# A nanobody interface with a Pantoea Icd-like protein

A surface that mixes exposed hydrophobic side chains with backbone polar groups and positive charges poses a chemical problem: a binder must cover the nonpolar parts without leaving buried polar groups unpaired. Here that surface belonged to the host cell division inhibitor Icd-like protein from Pantoea, and the binder was a nanobody. All structures and binding effects described were predicted by computation, not measured.

Target sequence, possibly a single domain: MKIQYIATSTEGTLHIKSCVLRAFIHERVVRAALMAAPDARVTHTGTFVIHTRISGDPAQILAATRAARREEEE

Starting nanobody: QVKLEESGGGLVQAGGSLRLSCAASGRIDSDDLMGWFRQTPGKERELVAAIELKGGGPHYADSVKGRFTISRDNAKSTVYLQMNSLKPEDTAVYYCAALDFDRYEDYWGPGTQVTVSS

Residues are numbered sequentially along each chain, not by an antibody scheme. Each mutant was made from, and compared with, the parent, meaning the best design so far.

## Contacts around target Leu21 and Phe48

The first mutant combined His59→Phe in CDR2 with Ala97→Arg in CDR3. The histidine had rested against target Leu21, and the alanine against target Phe48. The pair was predicted to destabilize the complex greatly. No reliable binding arrangement emerged; arginine may have been too large for the space beside Phe48, but neither mutation was tested alone.

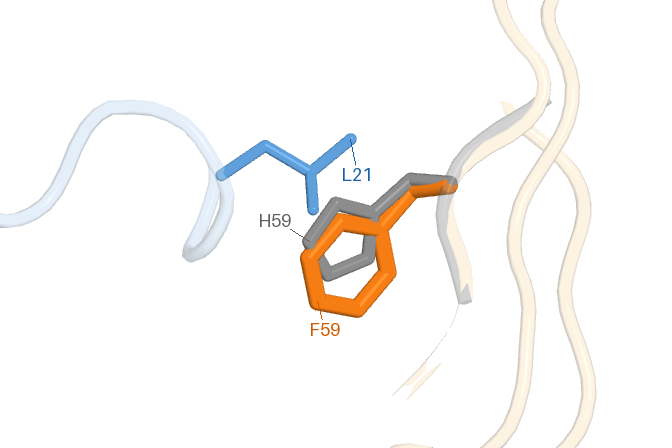
His59→Phe beside target Leu21, laid onto the parent's pose, with the old side chain gray, the new one orange and the target blue. Each close-up shows one of several predicted models, with close polar atoms joined by dashes; the discussion ignores those that don't recur across predictions.

Leu33→Asp replaced a CDR1 residue touching target Leu21 and Phe48. Alongside it, Tyr104→Trp replaced a CDR3 ring that lay against target Met1, Lys2, Lys17, Ser18 and Val49 and hydrogen-bonded to the Met1 backbone. Predicted affinity increased, and this mutant became the parent. Asp33 kept only the Phe48 contact, while binder Ala50 and Glu52 now met Leu21. Trp104 gave up the hydrogen bond and Val49, but its broader ring may have covered the remaining residues better.

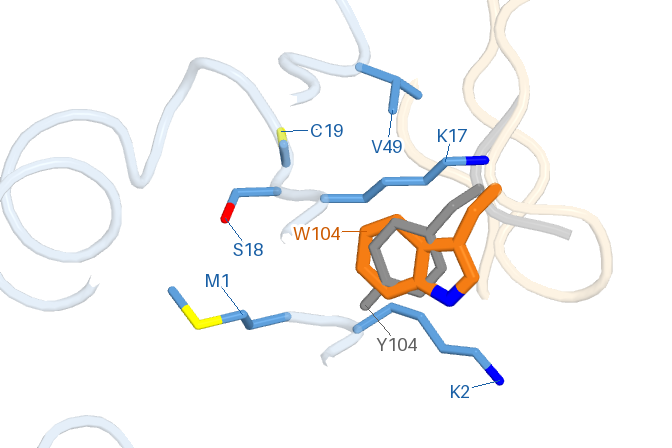
Tyr104→Trp among target Met1, Lys2, Lys17 and Ser18.

Trp104→Tyr, reversing the change beside target Met1, was paired with Asp106→Thr in CDR3. The aspartate had touched target Phe48 and Val49 and hydrogen-bonded to the backbone of both. Predicted affinity decreased sharply. Tyrosine recovered its bond to Met1, but threonine merely leaned on Phe48, suggesting that the lost backbone bonds were part of the cost.

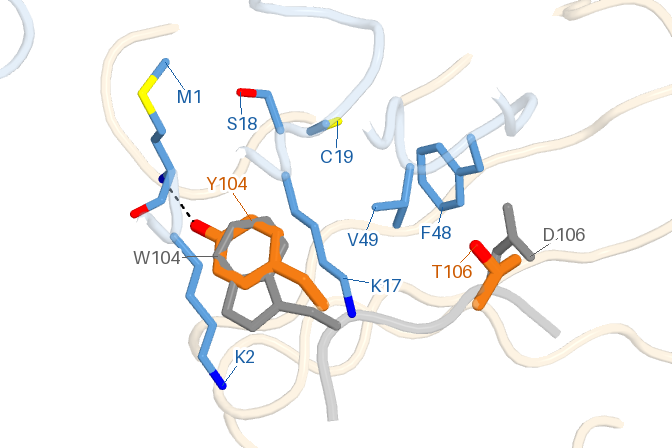
Trp104→Tyr and Asp106→Thr with target Met1, Lys17, Phe48 and Val49.

Gly35→Ser added a side chain where CDR1 had grazed target Phe48, while Glu52→Asp shortened a CDR2 residue that touched target Leu21 and formed a salt bridge with target Arg22. Together they were predicted to be harmful. Asp52 kept the bridge but left Leu21. Ser35 now pressed against Phe48, perhaps placing a hydroxyl in unsuitable, nonpolar surroundings.

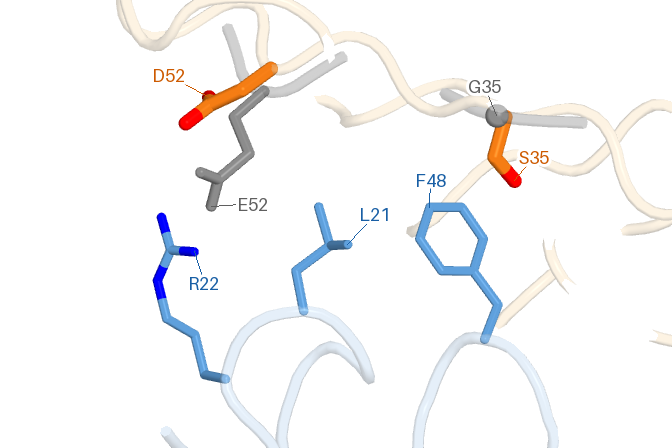
Glu52→Asp and Gly35→Ser with target Leu21, Arg22 and Phe48.

Glu52→Ser alone removed the acid that had met target Leu21 and Arg22. Predicted affinity was essentially unchanged, and the parent was retained. Serine formed no salt bridge and scarcely reached Leu21. Both contacts therefore seemed dispensable, which cast suspicion on Ser35 in the preceding mutant.

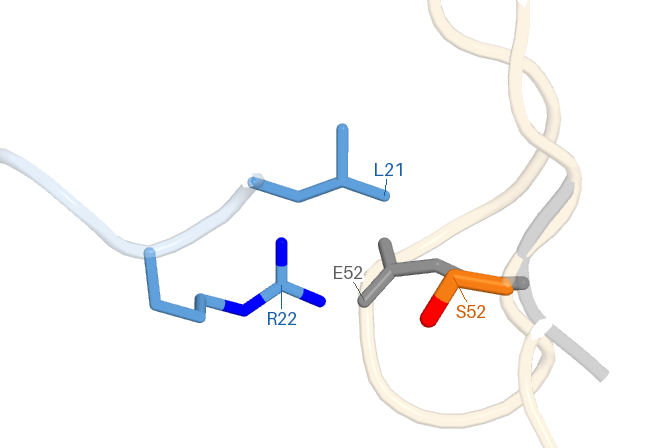
Glu52→Ser beside target Leu21 and Arg22.

Gly35→Asn, at the edge of target Phe48, came with Asp106→His, which replaced the partner of the target's Phe48 and Val49 backbone. The combination was predicted to be very harmful. The nanobody could not be placed with confidence, so crowding at position 35 and loss of the carboxylate remained only possible causes.

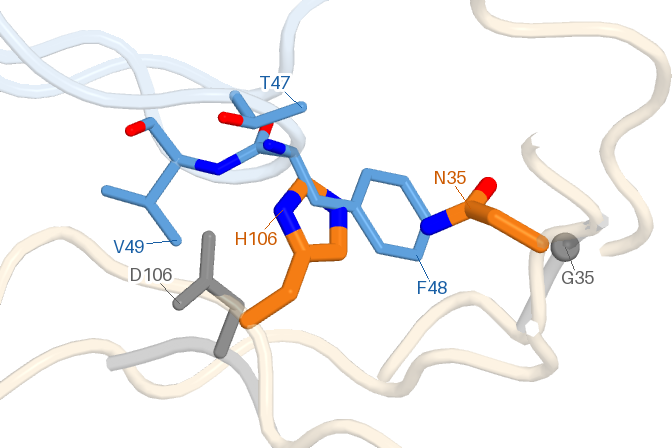
Asp106→His and Gly35→Asn laid onto the parent's pose, near target Thr47, Phe48 and Val49.

## CDR3 against the target's strands

Leu99→Phe enlarged a residue seated against target Cys19, Phe48 and Val49, and Arg103→Val replaced one that brushed target Lys17. A large decrease in predicted affinity followed. Phe99 kept the same neighbors, Val103 made no lasting contact, and binder Glu105 gained a salt bridge to Lys17. These contacts did not explain the loss.

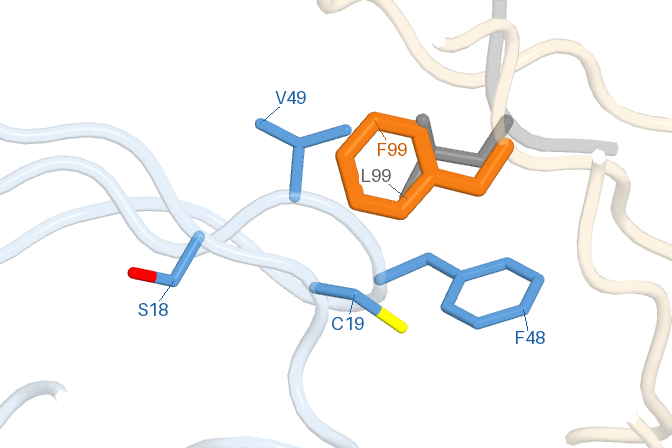
Leu99→Phe among target Ser18, Cys19, Phe48 and Val49.

Ala97→Gln and Leu99→Ile altered two residues lying against target Phe48, the leucine also meeting Cys19 and Val49. This mutant was predicted to destabilize the complex severely. It gave no dependable structure in which to distinguish the effect of a longer, polar residue from that of altered branching.

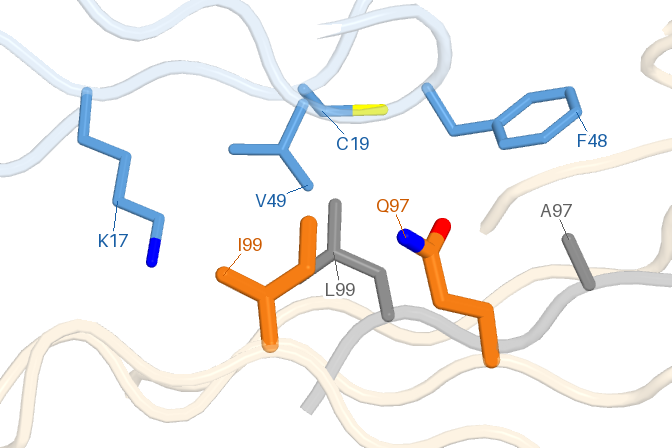
Leu99→Ile and Ala97→Gln with target Lys17, Cys19, Phe48 and Val49.

Leu99→Ile was then made alone, at the same contact with target Cys19, Phe48 and Val49. It was predicted to stabilize the complex and was carried forward. Isoleucine kept those partners, binder Ala50 reached Phe48, and Trp104 gained a backbone hydrogen bond to target Lys17. Branching nearer the backbone probably fitted this hydrophobic patch better. The result also implicated Gln97 in the preceding loss.

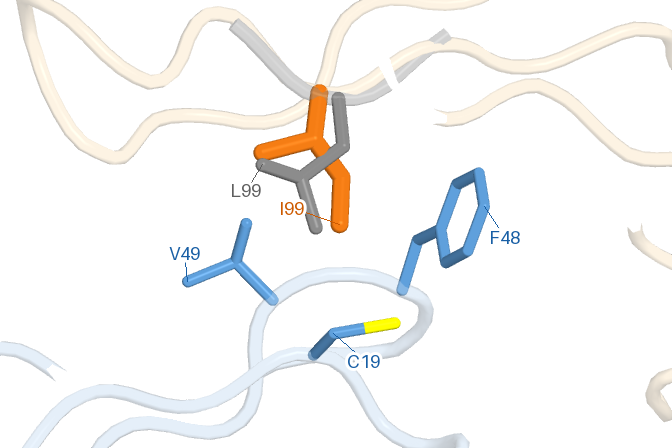
Leu99→Ile against target Cys19, Phe48 and Val49.

## The target backbone from Thr47 to Val49 and its surroundings

Asp106→Phe put an aromatic ring in place of the acid bonded to the backbone of target Phe48 and Val49. Predicted affinity decreased steeply. No convincing bound structure was obtained, plausibly because a phenyl ring cannot replace those hydrogen bonds, however hydrophobic the nearby side chains are.

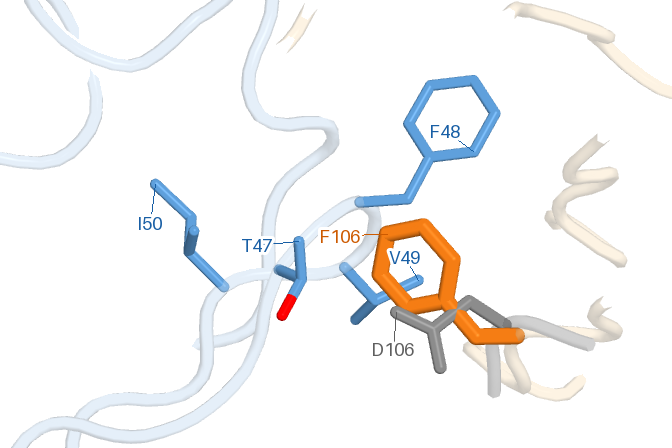
Asp106→Phe laid onto the parent's pose, near target Thr47, Phe48, Val49 and Ile50.

Ala97→Gly removed a methyl group resting on target Phe48, and Glu105→Ser shortened a residue that skimmed target Val49. The pair was predicted to be harmless but offered no gain, so the parent stayed. Gly97 hardly met Phe48, Ser105 still skimmed Val49, and Trp104 lost its bond to target Lys17. Position 97 apparently tolerated shrinking better than enlargement.

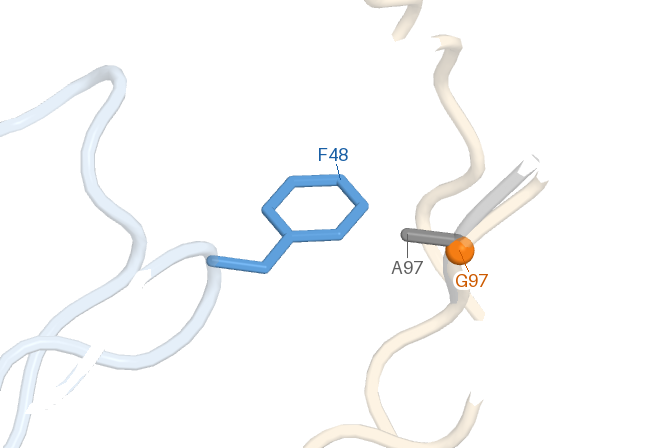
Ala97→Gly beside target Phe48.

Ile99→Gln changed the residue facing target Cys19, Phe48 and Val49, while Asp106→Asn neutralized the acid bonded to the adjoining backbone. These mutations were predicted to be strongly destabilizing. The binding geometry was left uncertain. Glutamine may have been too polar for the patch, and an amide generally accepts hydrogen bonds more weakly than a carboxylate.

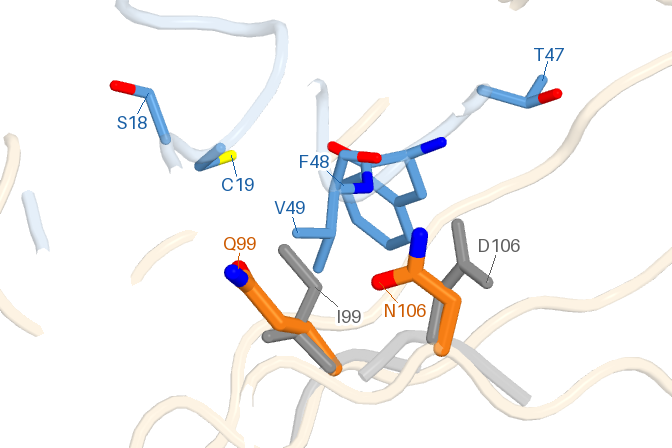
Ile99→Gln and Asp106→Asn laid onto the parent's pose, near target Cys19, Phe48 and Val49.

Asp106→Thr, now alone, exchanged the carboxylate at the target's Phe48 and Val49 backbone for a hydroxyl. Predicted affinity decreased. Threonine touched Phe48 but bonded only to Val49, and the bond between Trp104 and target Lys17 disappeared. A single hydroxyl probably could not span the backbone as the acid had.

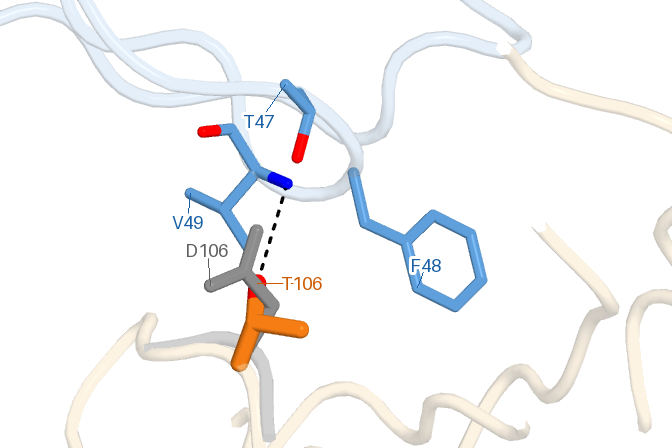
Asp106→Thr beside target Thr47, Phe48 and Val49.

Trp104→Gln removed the ring covering target Met1, Lys2, Lys17 and Ser18, and Asp106→Leu removed the acid at target Phe48 and Val49. The mutant was predicted to destabilize the complex. The nanobody sat differently, with Gln104 making no persistent contact and Leu106 only grazing target Val20, Leu21 and Phe48. The original residues may together have set its orientation.

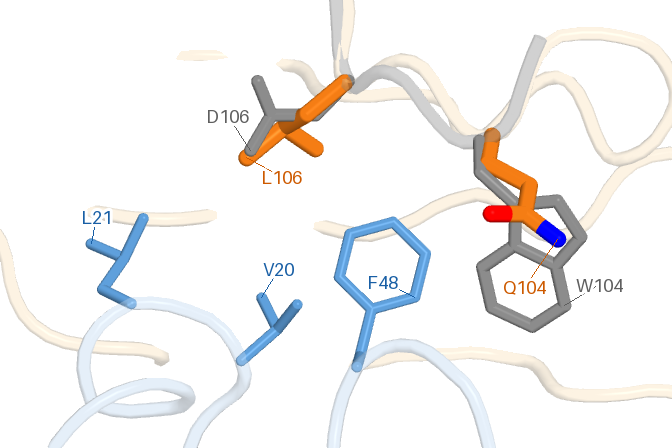
Trp104→Gln and Asp106→Leu near target Val20, Leu21 and Phe48, with the parent laid onto the new pose.

Trp104→Tyr and Asp106→Thr were combined again, now in the Ile99 parent, replacing the same ring and backbone-bonded acid. The pair was predicted to be highly harmful, and this time no trustworthy placement resulted. The loss exceeded that from threonine alone, suggesting that tyrosine added to it.

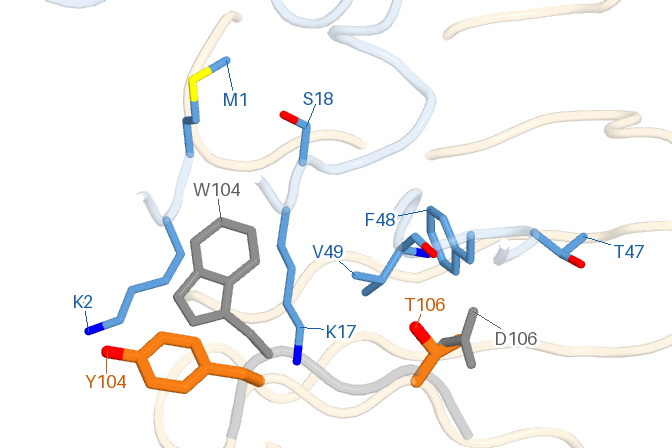
Trp104→Tyr and Asp106→Thr laid onto the parent's pose, near target Met1, Lys17, Phe48 and Val49.

Arg103→Asp reversed a charge lightly touching target Lys17, and Asp106→Glu lengthened the acid bonded to target Phe48 and Val49. Together they were predicted to be helpful, and both entered the parent. Glu106 hydrogen-bonded to the backbone of target Thr47 as well as Phe48 and Val49, while Asp103 stayed at the fringe of Lys17. Longer reach and reduced charge repulsion could each have contributed, but their effects were not separated.

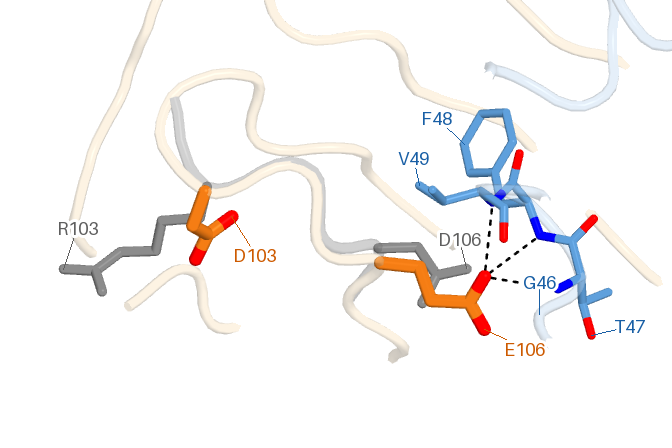
Asp106→Glu and Arg103→Asp, with target Gly46, Thr47, Phe48 and Val49.

## The outer loops and the target's amino terminus

Ile28→Thr in CDR1 and Gly57→Pro in CDR2 changed residues with no sustained target contact. Predicted affinity stayed about level, and neither was kept. Both new residues also lacked steady contacts, which probably explained the tolerance. Elsewhere, binder Lys54 approached the like-charged target Arg22, Glu106 settled against target Thr47, and Ala50 left target Phe48.

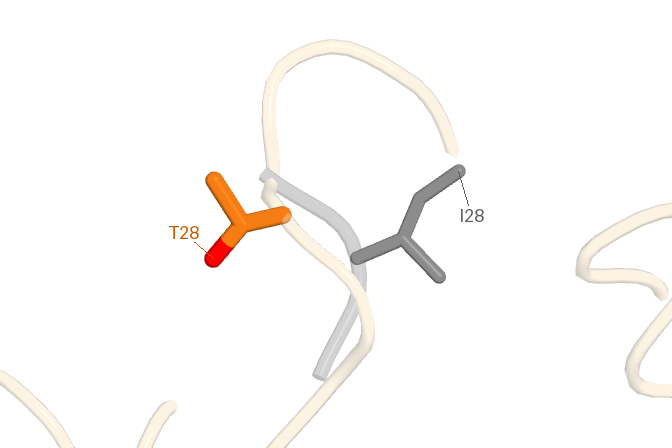
Ile28→Thr, with the parent laid onto the new pose and no target residue near enough to draw.

Trp104→Tyr alone changed the residue that covered target Met1, Lys2, Lys17 and Ser18 and made a backbone bond to Lys17. Predicted affinity decreased, so tryptophan stayed. Tyrosine touched the same residues and bonded to the Met1 backbone, while binder Asp103 took over the bond to Lys17. The larger indole surface was apparently worth more than the hydroxyl's hydrogen bond.

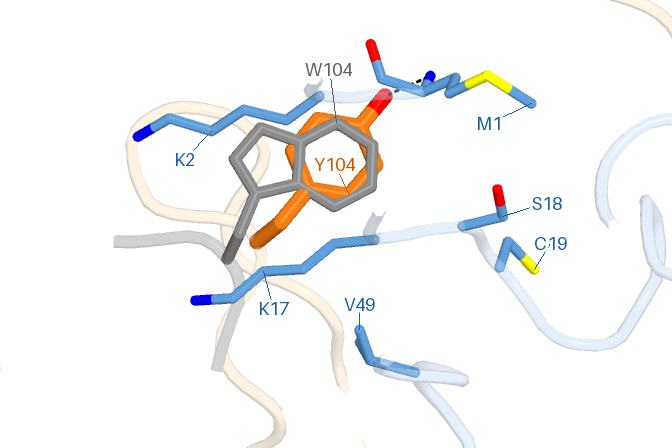
Trp104→Tyr among target Met1, Lys2, Lys17 and Ser18.

## The interface as a whole

The best design carried Leu33→Asp, Leu99→Ile, Arg103→Asp, Tyr104→Trp and Asp106→Glu. Its predicted affinity was far above that of the starting nanobody, and its interface was modelled with confidence.

Final nanobody: QVKLEESGGGLVQAGGSLRLSCAASGRIDSDDDMGWFRQTPGKERELVAAIELKGGGPHYADSVKGRFTISRDNAKSTVYLQMNSLKPEDTAVYYCAAIDFDDWEEYWGPGTQVTVSS

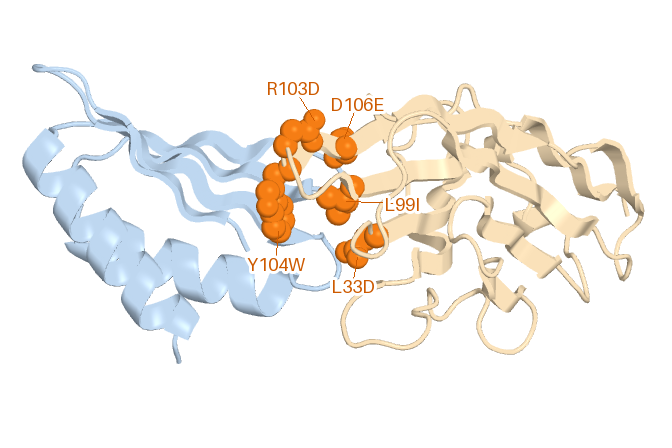
The final complex, with the target pale blue, the binder pale orange and side chains that differ from the start as orange spheres.

The predictions favored an interface carried by three CDR3 positions: a carboxylate at 106 facing the target backbone from Thr47 to Val49, isoleucine at 99 against target Cys19, Phe48 and Val49, and tryptophan at 104 over target Met1, Lys2, Lys17 and Ser18. The best acid combination tried was Glu106 with Asp103. Around this core, framework Phe37 and Trp108 met target Thr47, and CDR2 covered target Leu21, although its salt bridge to target Arg22 appeared optional.

The predictions also favored small residues at binder positions 35 and 97, beside target Phe48, and disfavored aromatic or polar residues at 99, though that evidence came from paired mutations. The clearest changes to avoid were shrinking the ring at 104 and removing the acid at 106; every mutant lacking that acid had lower predicted affinity than its parent.